How does a binder grip a surface made largely of loops, where histidines, arginines and exposed backbone surround a small nonpolar stretch? Polar groups that give up water need new partners, while nonpolar ones need a close fit. This is the problem that a DUF664 domain-containing protein from Actinomycetes sets for a nanobody.

Target sequence: MPSLTTLGGTVKHLRWVEVGWFHQVLGAASGDNRRAHQRDSEFVVADHETGTSLGDDYRVACATSRTLAAGHVLDVALPHHRMGQVSLRWIYVHMIEETARHAGQLDILREQIDAAQA

Starting nanobody: EVQLVESGGGLVQPGGSLRLSCTASGMTSSDYVMGWYRQAPGNQRELAATINSKGSPSYADSVKGRFTISRDKNTVYLQMNSLKPEDTAVYYCHLRVYDDDDNYEAYWGQGTQVTVSS

Here is the predicted structure of the unmutated complex.
């Protein structure tokens, strides 16, 4: 399925990971947990989504994350449904890992495409 | 439909103890975070204590060692010991119920006043 490994799909996924950790988990620690989170086809680019719109959505999500994070120390206690408790420090490290993992997946896809065209 | 029934709270002298309870009904999933957030006048709502469905707790630094959260089936209990005037707040039972995709619904109780005063 090409959309799972496409650049657009990867940016869309990174936005949802950003929302899930910074907006949802960190926002809940601040007591502002009124918005529903609906994770839809996060790797699948919809017909109306463009490279520009996906990039803009990602940048807006990151700006929101920076605003939310500014009110907390790195070792703040954040409730988590599977891990029990995480910290803002842990969230930053996790996002570095997510970004690096997906960059590696795109490199593998490019090598496969290059090999098929040879 | 999810409902939260809170009990406990009241007026106590510094150094005293109180126990809050909250029972959830109508949950559609066994994957959750449940506990209390609190709000003092003029402040943002903040974490007090939560516990996830695996029994893993999370505590704000300000209550760690003094508050103990526990659960029995769909009821959580917050044992609050060594209470200080700074603990005076409305304590809101809070529930987040998750599906397999980390989507969730959030619910809040009506709030229970805890007042610690000489």
């Amino acid at each position: 399925m090409p959309s799972l490994t496409t650049l657009g799909g990867t940016v869309k996924h990174l936005r949802w990971v950003e929302v899930g950790w910074f907006h949802q988990v960190l926002g809940a620690a601040s007591g502002d947990n009124r918005r529903a989170h609906q994770r839809d086809s996060e790797f699948v680019v919809a017909d109306h989504e463009t490279g520009t719109s996906l990039g803009d959505d990602y940048r807006v999500a990151c700006a929101t994350s920076r605003t939310l994070a500014a009110g907390h120390v790195l070792d703040v206690a954040l409730p988590h449904h599977r891990m029990g408790q995480v910290s803002l420090r842990w969230i930053y490290v996790h996002m570095i890992e997510e970004t690096a993992r997906h960059a590696g997946q795109l490199d593998i896809l490019r090598e496969q495409i290059d090999a098929a065209q040879a | 439909e999810v409902q939260l029934v809170e009990s406990g709270g009241g007026l106590v002298q510094p150094g005293g103890s109180l126990r809050l309870s909250c029972t959830a009904s109508g949950m559609t999933s066994s994957d959750y975070v449940m506990g209390w957030y609190r709000q003092a006048p003029g402040n943002q709502r903040e974490l007090a204590a939560t516990i996830n469905s695996k029994g893993s707790p999370s505590y704000a630094d300000s209550v760690k060692g003094r508050f103990t959260i526990s659960r029995d089936k769909n009821t959580v209990y917050l044992q609050m010991n060594s209470l200080k005037p700074e603990d005076t707040a409305v304590y809101y039972c809070h529930l987040r119920v998750y599906d397999d995709d980390d989507n969730y619904e959030a619910y809040w109780g009506q709030g229970t006043q805890v007042t610690v005063s000489s």

Every structure and outcome here is computed, and nothing has been measured. Residues are numbered sequentially along each chain, without an antibody numbering scheme, and mutations are always in the binder.

At the start, binder Asp31 and Val33 in CDR1, Asn52 in CDR2 and Tyr98 in CDR3 gather around target His81. Binder Leu47, Thr50 and Ser58 lie against target Pro79, and binder Asp102 forms a salt bridge with target Arg82. Each variant is built from and compared with the working design, the best so far.

Tyr32 to Lys in CDR1, with Arg96 to Leu in CDR3, ranks far worse. The tyrosine only grazes target His81, and the arginine target Gln24 and Ala28. The variant cannot be placed reliably on the target, which the loss of such light contacts does not explain.

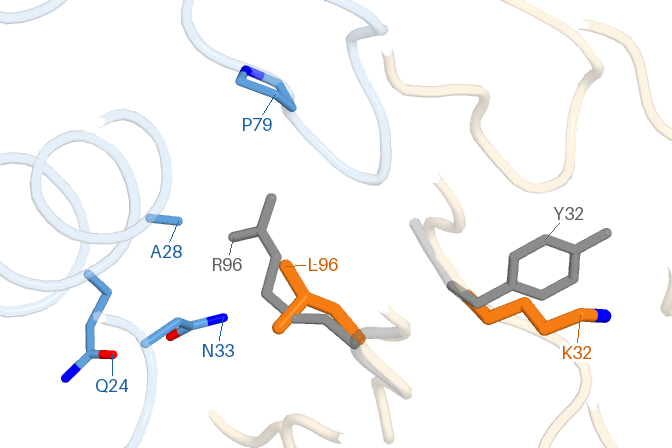
Arg96 to Leu and Tyr32 to Lys are overlaid on the earlier pose, with old side chains gray, new ones orange and target Gln24, Ala28, Asn33 and Pro79 blue. These views use one predicted model apiece and draw its polar contacts as dashes; a bond that most other predictions lack is treated as absent in the text.

For Ser58 to Thr in CDR2, with Asn103 to Gln and Ala106 to His in CDR3, the predicted effect is negative. Thr58 reaches target Ala77 but loses the serine's hydrogen bond to target Gln85. Gln103 trades target Gln38 for Ala36 and His37, and His106 engages target Asn33. Binder Asp31 also loses its hydrogen bond to target His81, so the polar losses may outweigh the gains.

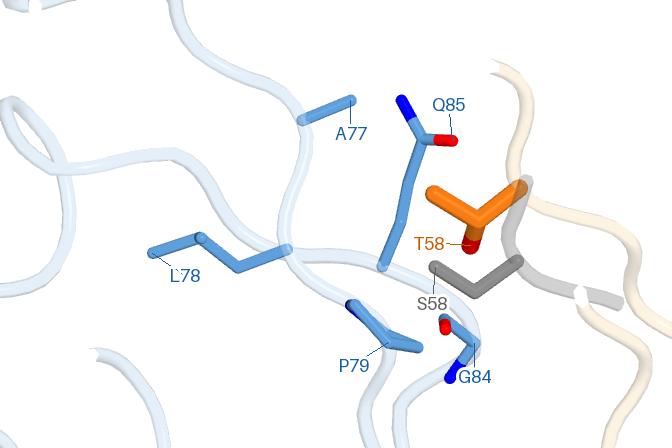
Ser58 to Thr appears beside target Ala77, Pro79 and Gln85.

Ser58 to Ala, Tyr98 to Ile and Asn103 to Tyr are together predicted to diminish binding sharply. Alanine lacks the hydroxyl for bonding to target Gln85, isoleucine offers target His81 no ring, and tyrosine adds bulk beside target Gln38. No dependable model of the complex emerges to separate these effects.

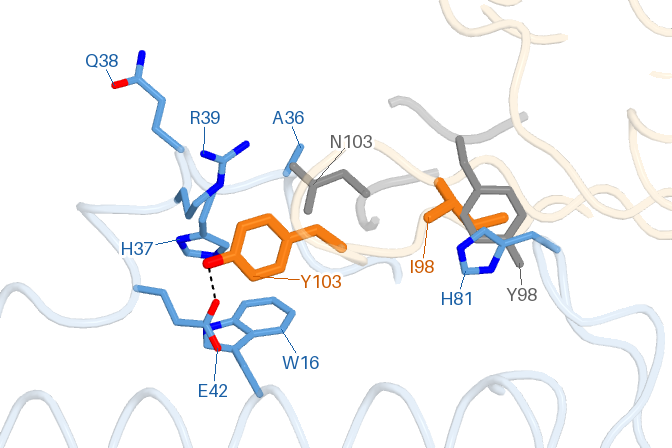
Asn103 to Tyr and Tyr98 to Ile are shown with target His37, Gln38 and His81.

Asp101 to Asn and Tyr104 to Phe, both in CDR3, are predicted to be beneficial. The aspartate only brushes target Arg39, whereas asparagine, which can both donate and accept, hydrogen-bonds to target Gln38. Phe104 stays against target Gln24 and adds Asn33, although framework Tyr37 leaves target Ala28. Either mutation could account for the gain, and both enter the working design.

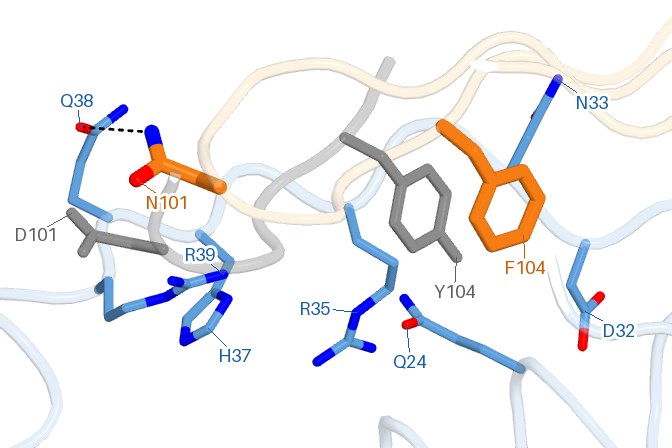
Tyr104 to Phe and Asp101 to Asn are shown with target Gln24, Asn33 and Gln38.

Thr50 to Asn in CDR2, with Arg96 to Leu and Asn101 to Thr, is predicted to destabilize the complex greatly. Thr50 rests on target Pro79, Arg96 now hydrogen-bonds to the backbone of target Gln24, and Asn101 bonds to target Gln38. The variant's placement is uncertain. Leucine cannot replace the arginine's bond, and its presence in another poor variant casts suspicion on it.

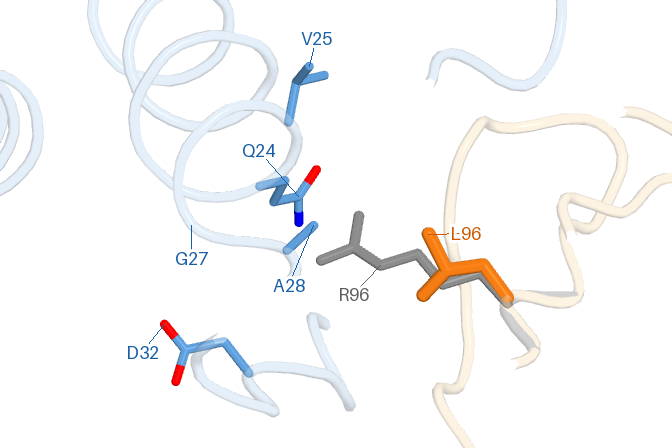
Arg96 to Leu is overlaid on the earlier pose near target Gln24 and Ala28.

With Ser56 to Gly in CDR2 and Asn103 to Arg, the design ranks much worse. Glycine gives up a faint contact with target Gly84. Arg103 loses the asparagine's packing and hydrogen bond at target His37 and merely skims target Ala36. A long cation may be ill suited to this arginine-rich stretch.

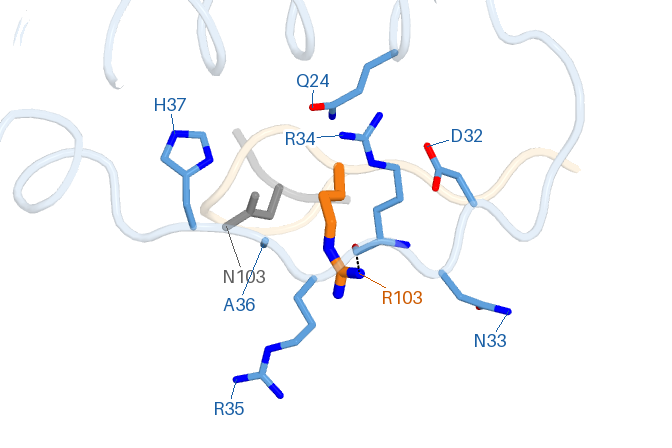
Asn103 to Arg appears near target Arg35, Ala36 and His37.

The combination of Ser56 to Asn, Pro57 to Leu and Asn103 to Asp ranks worse. Asn56 settles against target Gly84, while Leu57 remains marginal at target Gln85. Aspartate lacks asparagine's side-chain donor, and the hydrogen bond to the backbone of target His37 disappears, which may contribute to the decline.

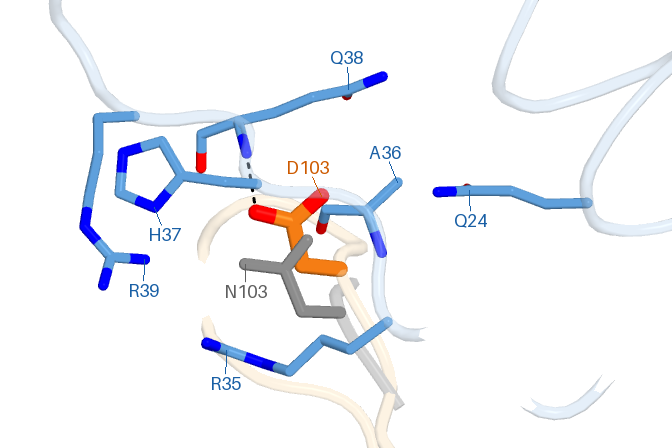
Asn103 to Asp is drawn with target Ala36, His37 and Gln38.

Tyr98 to Asp, Asp102 to Glu and Asn103 to Asp have a strongly negative predicted effect. They remove the ring beside target His81, lengthen the acid that now pairs with target Arg39 and Arg82, and replace the amide at target His37. Without a trustworthy pose, the cause stays open.

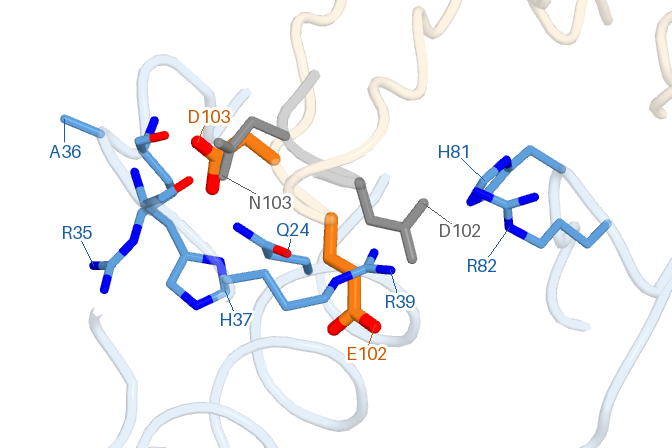
Asp102 to Glu and Asn103 to Asp are overlaid on the earlier pose near target His37, Arg39 and Arg82.

Ser58 to Phe, Asn101 to Leu and Phe104 to Met are predicted to be deleterious. Phe58 spreads over target Ala77, Leu78 and Pro79, but its ring cannot hydrogen-bond to Gln85. Leu101 loses the bond to target Gln38, Met104 finds no lasting contact, and the binder shifts. Extra nonpolar coverage apparently does not compensate.

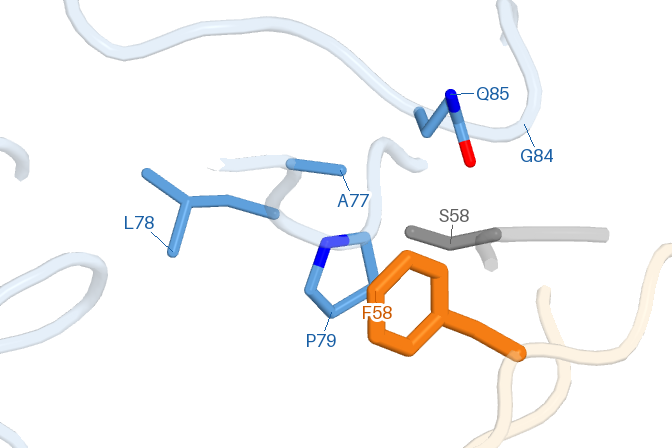
Ser58 to Phe appears beside target Ala77, Leu78, Pro79 and Gln85.

Ser56 to Pro with Tyr98 to Pro ranks far worse. Ser56 scarcely meets target Gly84, but Tyr98 leans on target His81. Proline removes that aromatic ring and restricts the backbone of both loops, which may be why no clear pose results.

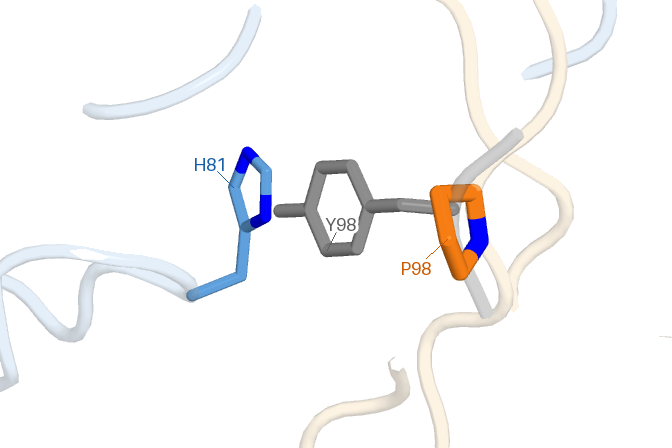
Tyr98 to Pro is overlaid on the earlier pose beside target His81.

Asp102 to Ser with Ala106 to Ile is predicted to be roughly neutral. Serine forfeits the salt bridges to target Arg39 and Arg82, and binder Asn103 lets go of target His37. Meanwhile Ile106, unlike the alanine, reaches target Ala28, as does binder Phe104. New packing may offset the polar losses, but neither mutation is kept.

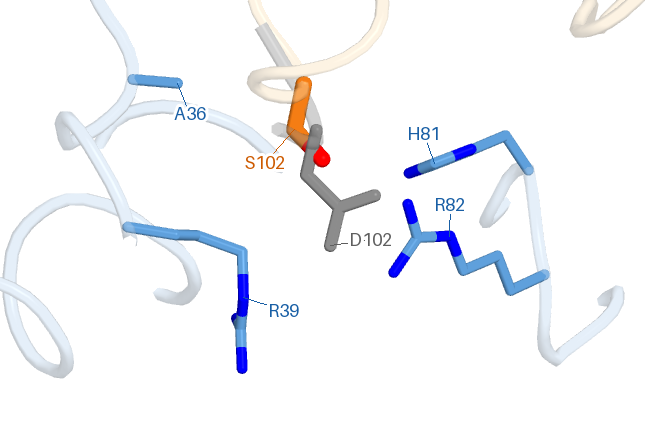
Asp102 to Ser is shown with target Arg39, His81 and Arg82.

Ser58 to Lys and Tyr98 to Arg are predicted to diminish binding severely. Long cations replace a small hydroxyl at target Gln85 and a ring at target His81. Crowding or repulsion near target Arg82 is plausible, but the modelled complex is too uncertain to show either.

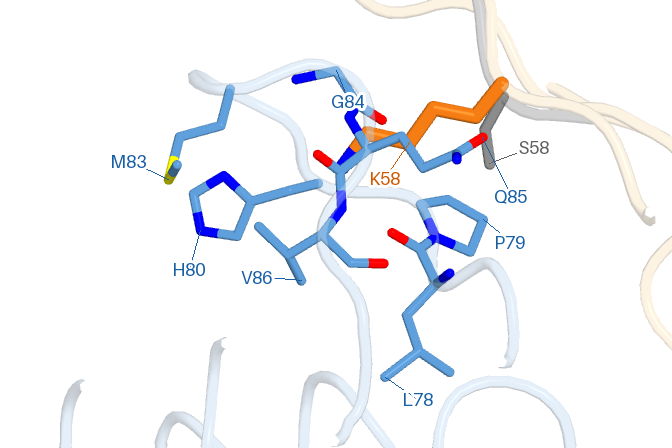
Ser58 to Lys is overlaid on the earlier pose near target Pro79 and Gln85.

For Asn52 to Pro, Tyr98 to Leu and Asp102 to Asn, the predicted effect is very negative. Proline cannot reproduce the hydrogen bonds from Asn52 to the backbone of target His80 and His81. The ring at binder position 98 and the charge at 102 also go, and no convincing pose remains.

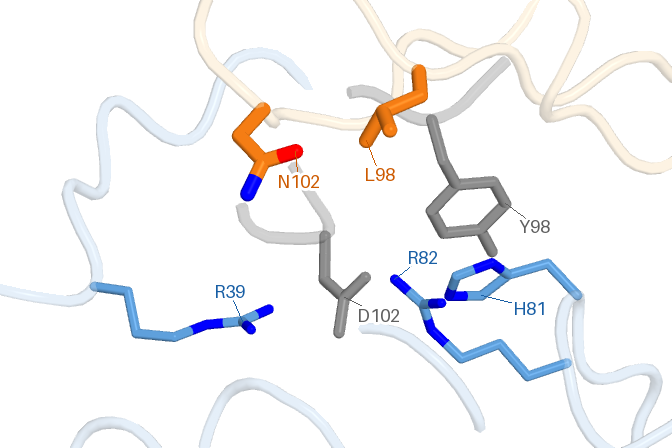
Asp102 to Asn and Tyr98 to Leu are drawn with target Arg39, His81 and Arg82.

Val33 to Ile, Pro57 to Leu and Ser58 to Thr are predicted to boost binding greatly. The larger Ile33 extends from target His81 to Pro79 and His80. Thr58 keeps a hydrogen bond to target Gln85 and, with its extra methyl, covers Ala77 and Leu78 as well as Pro79. Leu57 has the backbone NH that proline lacks, and its backbone takes over from that of binder Tyr59 in bonding to target Gln85. Farther away, binder Phe104 gains a backbone hydrogen bond with target Arg35.

All three mutations join the working design. Leu57 and Thr58 each appear earlier in a variant that ranks worse, so their value may depend on their partners, and Ile33 is not tested alone.

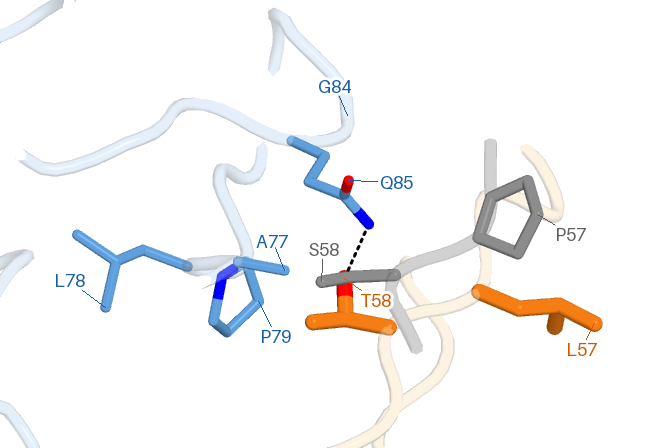
Ser58 to Thr and Pro57 to Leu appear beside target Ala77, Leu78, Pro79 and Gln85.

Asp31 to Pro with Asn52 to Lys is predicted to be highly deleterious. Asp31 hydrogen-bonds to target His81, and Asn52 to the backbone of that same loop. Neither replacement is likely to preserve this short-range geometry, and the binder finds no reliable position.

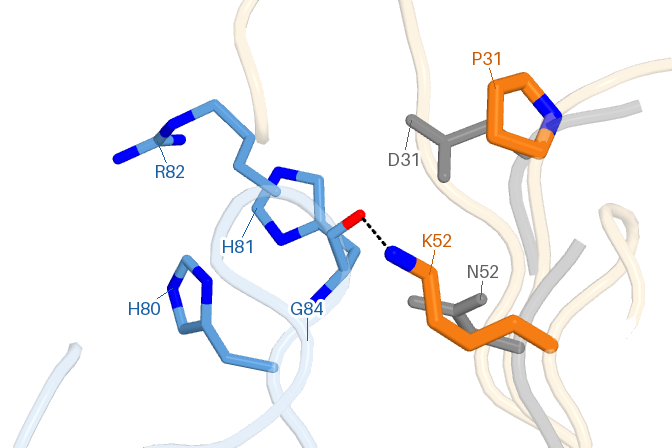
Asn52 to Lys and Asp31 to Pro are shown with target His80, His81 and Arg82.

Thr50 to Gln, paired with Glu105 to Ser in CDR3, ranks much worse. A longer polar side chain replaces the threonine against target Pro79, and serine cannot keep the glutamate's salt bridge with target Arg34. Either could matter, as the variant's pose is unresolved.

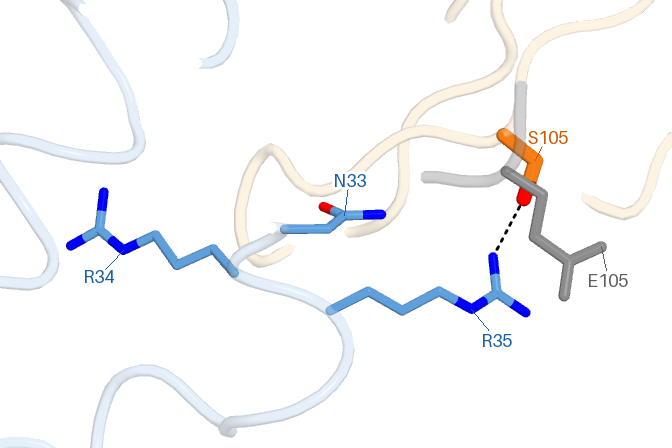
Glu105 to Ser appears near target Asn33, Arg34 and Arg35.

Thr58 to Ile, Arg96 to Gly and Glu105 to Asp are predicted to destabilize the complex markedly. Ile58 retains the nonpolar contacts but loses the hydrogen bond to target Gln85. Gly96 abandons target Gln24, and the shorter Asp105 touches target Arg35 instead of pairing with Arg34. The binder shifts, suggesting that these polar links together help hold it in register.

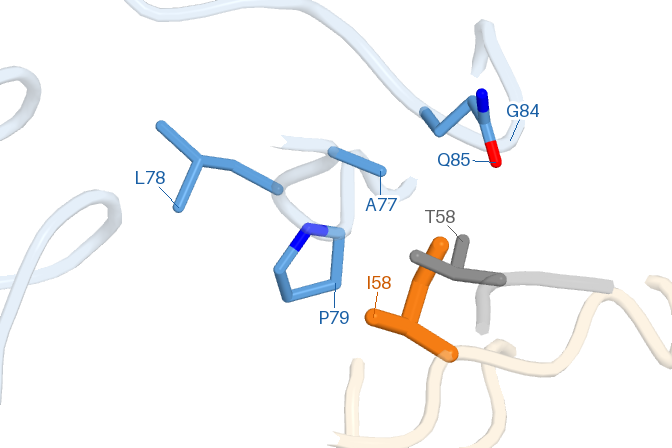
Thr58 to Ile is drawn with target Ala77, Leu78, Pro79 and Gln85.

With Asp31 to Val and Asp102 to Asn, the design ranks far worse. Val31 still touches target His81 but loses the hydrogen bond. Asn102 hydrogen-bonds to target His81 and Arg82 but forms no salt bridges, and binder Thr58 and Phe104 lose hydrogen bonds too. Since an earlier variant tolerates Ser102, lost charge at that position may not be the whole explanation.

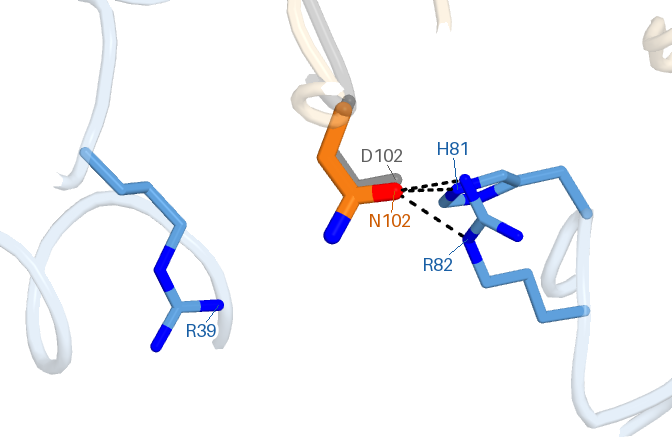
Asp102 to Asn appears beside target Arg39, His81 and Arg82.

The best design carries Val33 to Ile, Pro57 to Leu, Ser58 to Thr, Asp101 to Asn and Tyr104 to Phe. It ranks far better than the start, and its interface is predicted with confidence.

Final sequence: EVQLVESGGGLVQPGGSLRLSCTASGMTSSDYIMGWYRQAPGNQRELAATINSKGSLTYADSVKGRFTISRDKNTVYLQMNSLKPEDTAVYYCHLRVYDDNDNFEAYWGQGTQVTVSS

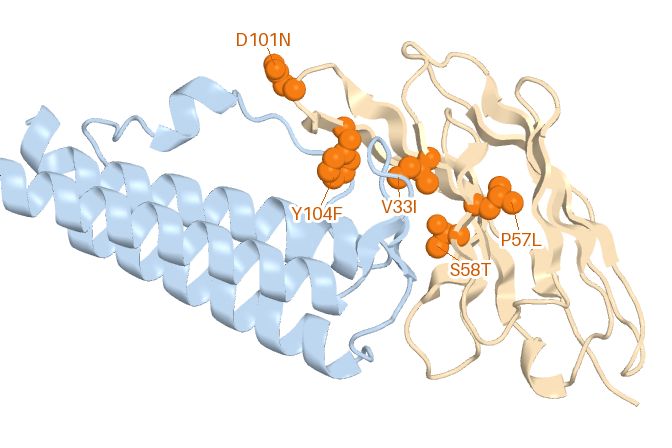
The whole complex shows the target in pale blue and the binder in pale orange, with side chains that differ from the start as orange spheres.

The predictions favor a binder that surrounds target His81 with short hydrogen-bonding side chains at 31 and 52, a branched nonpolar one at 33 and an aromatic ring at 98. Beside target Pro79 they favor threonines at binder positions 50 and 58, the latter combining packing with a hydroxyl for target Gln85, along with a free backbone NH at 57. In CDR3, they favor Arg96 and Asn103 for the target's exposed backbone, Asn101 paired with Phe104, and acids at 102 and 105 facing target arginines, though the loss of Asp102 can apparently be offset.

Because the mutations come in groups, these preferences remain inferences. The predictions argue against prolines around target His81, new cations at binder positions 52, 58, 98 or 103, and trading a well-placed hydrogen bond at 31, 58 or 96 for nonpolar bulk.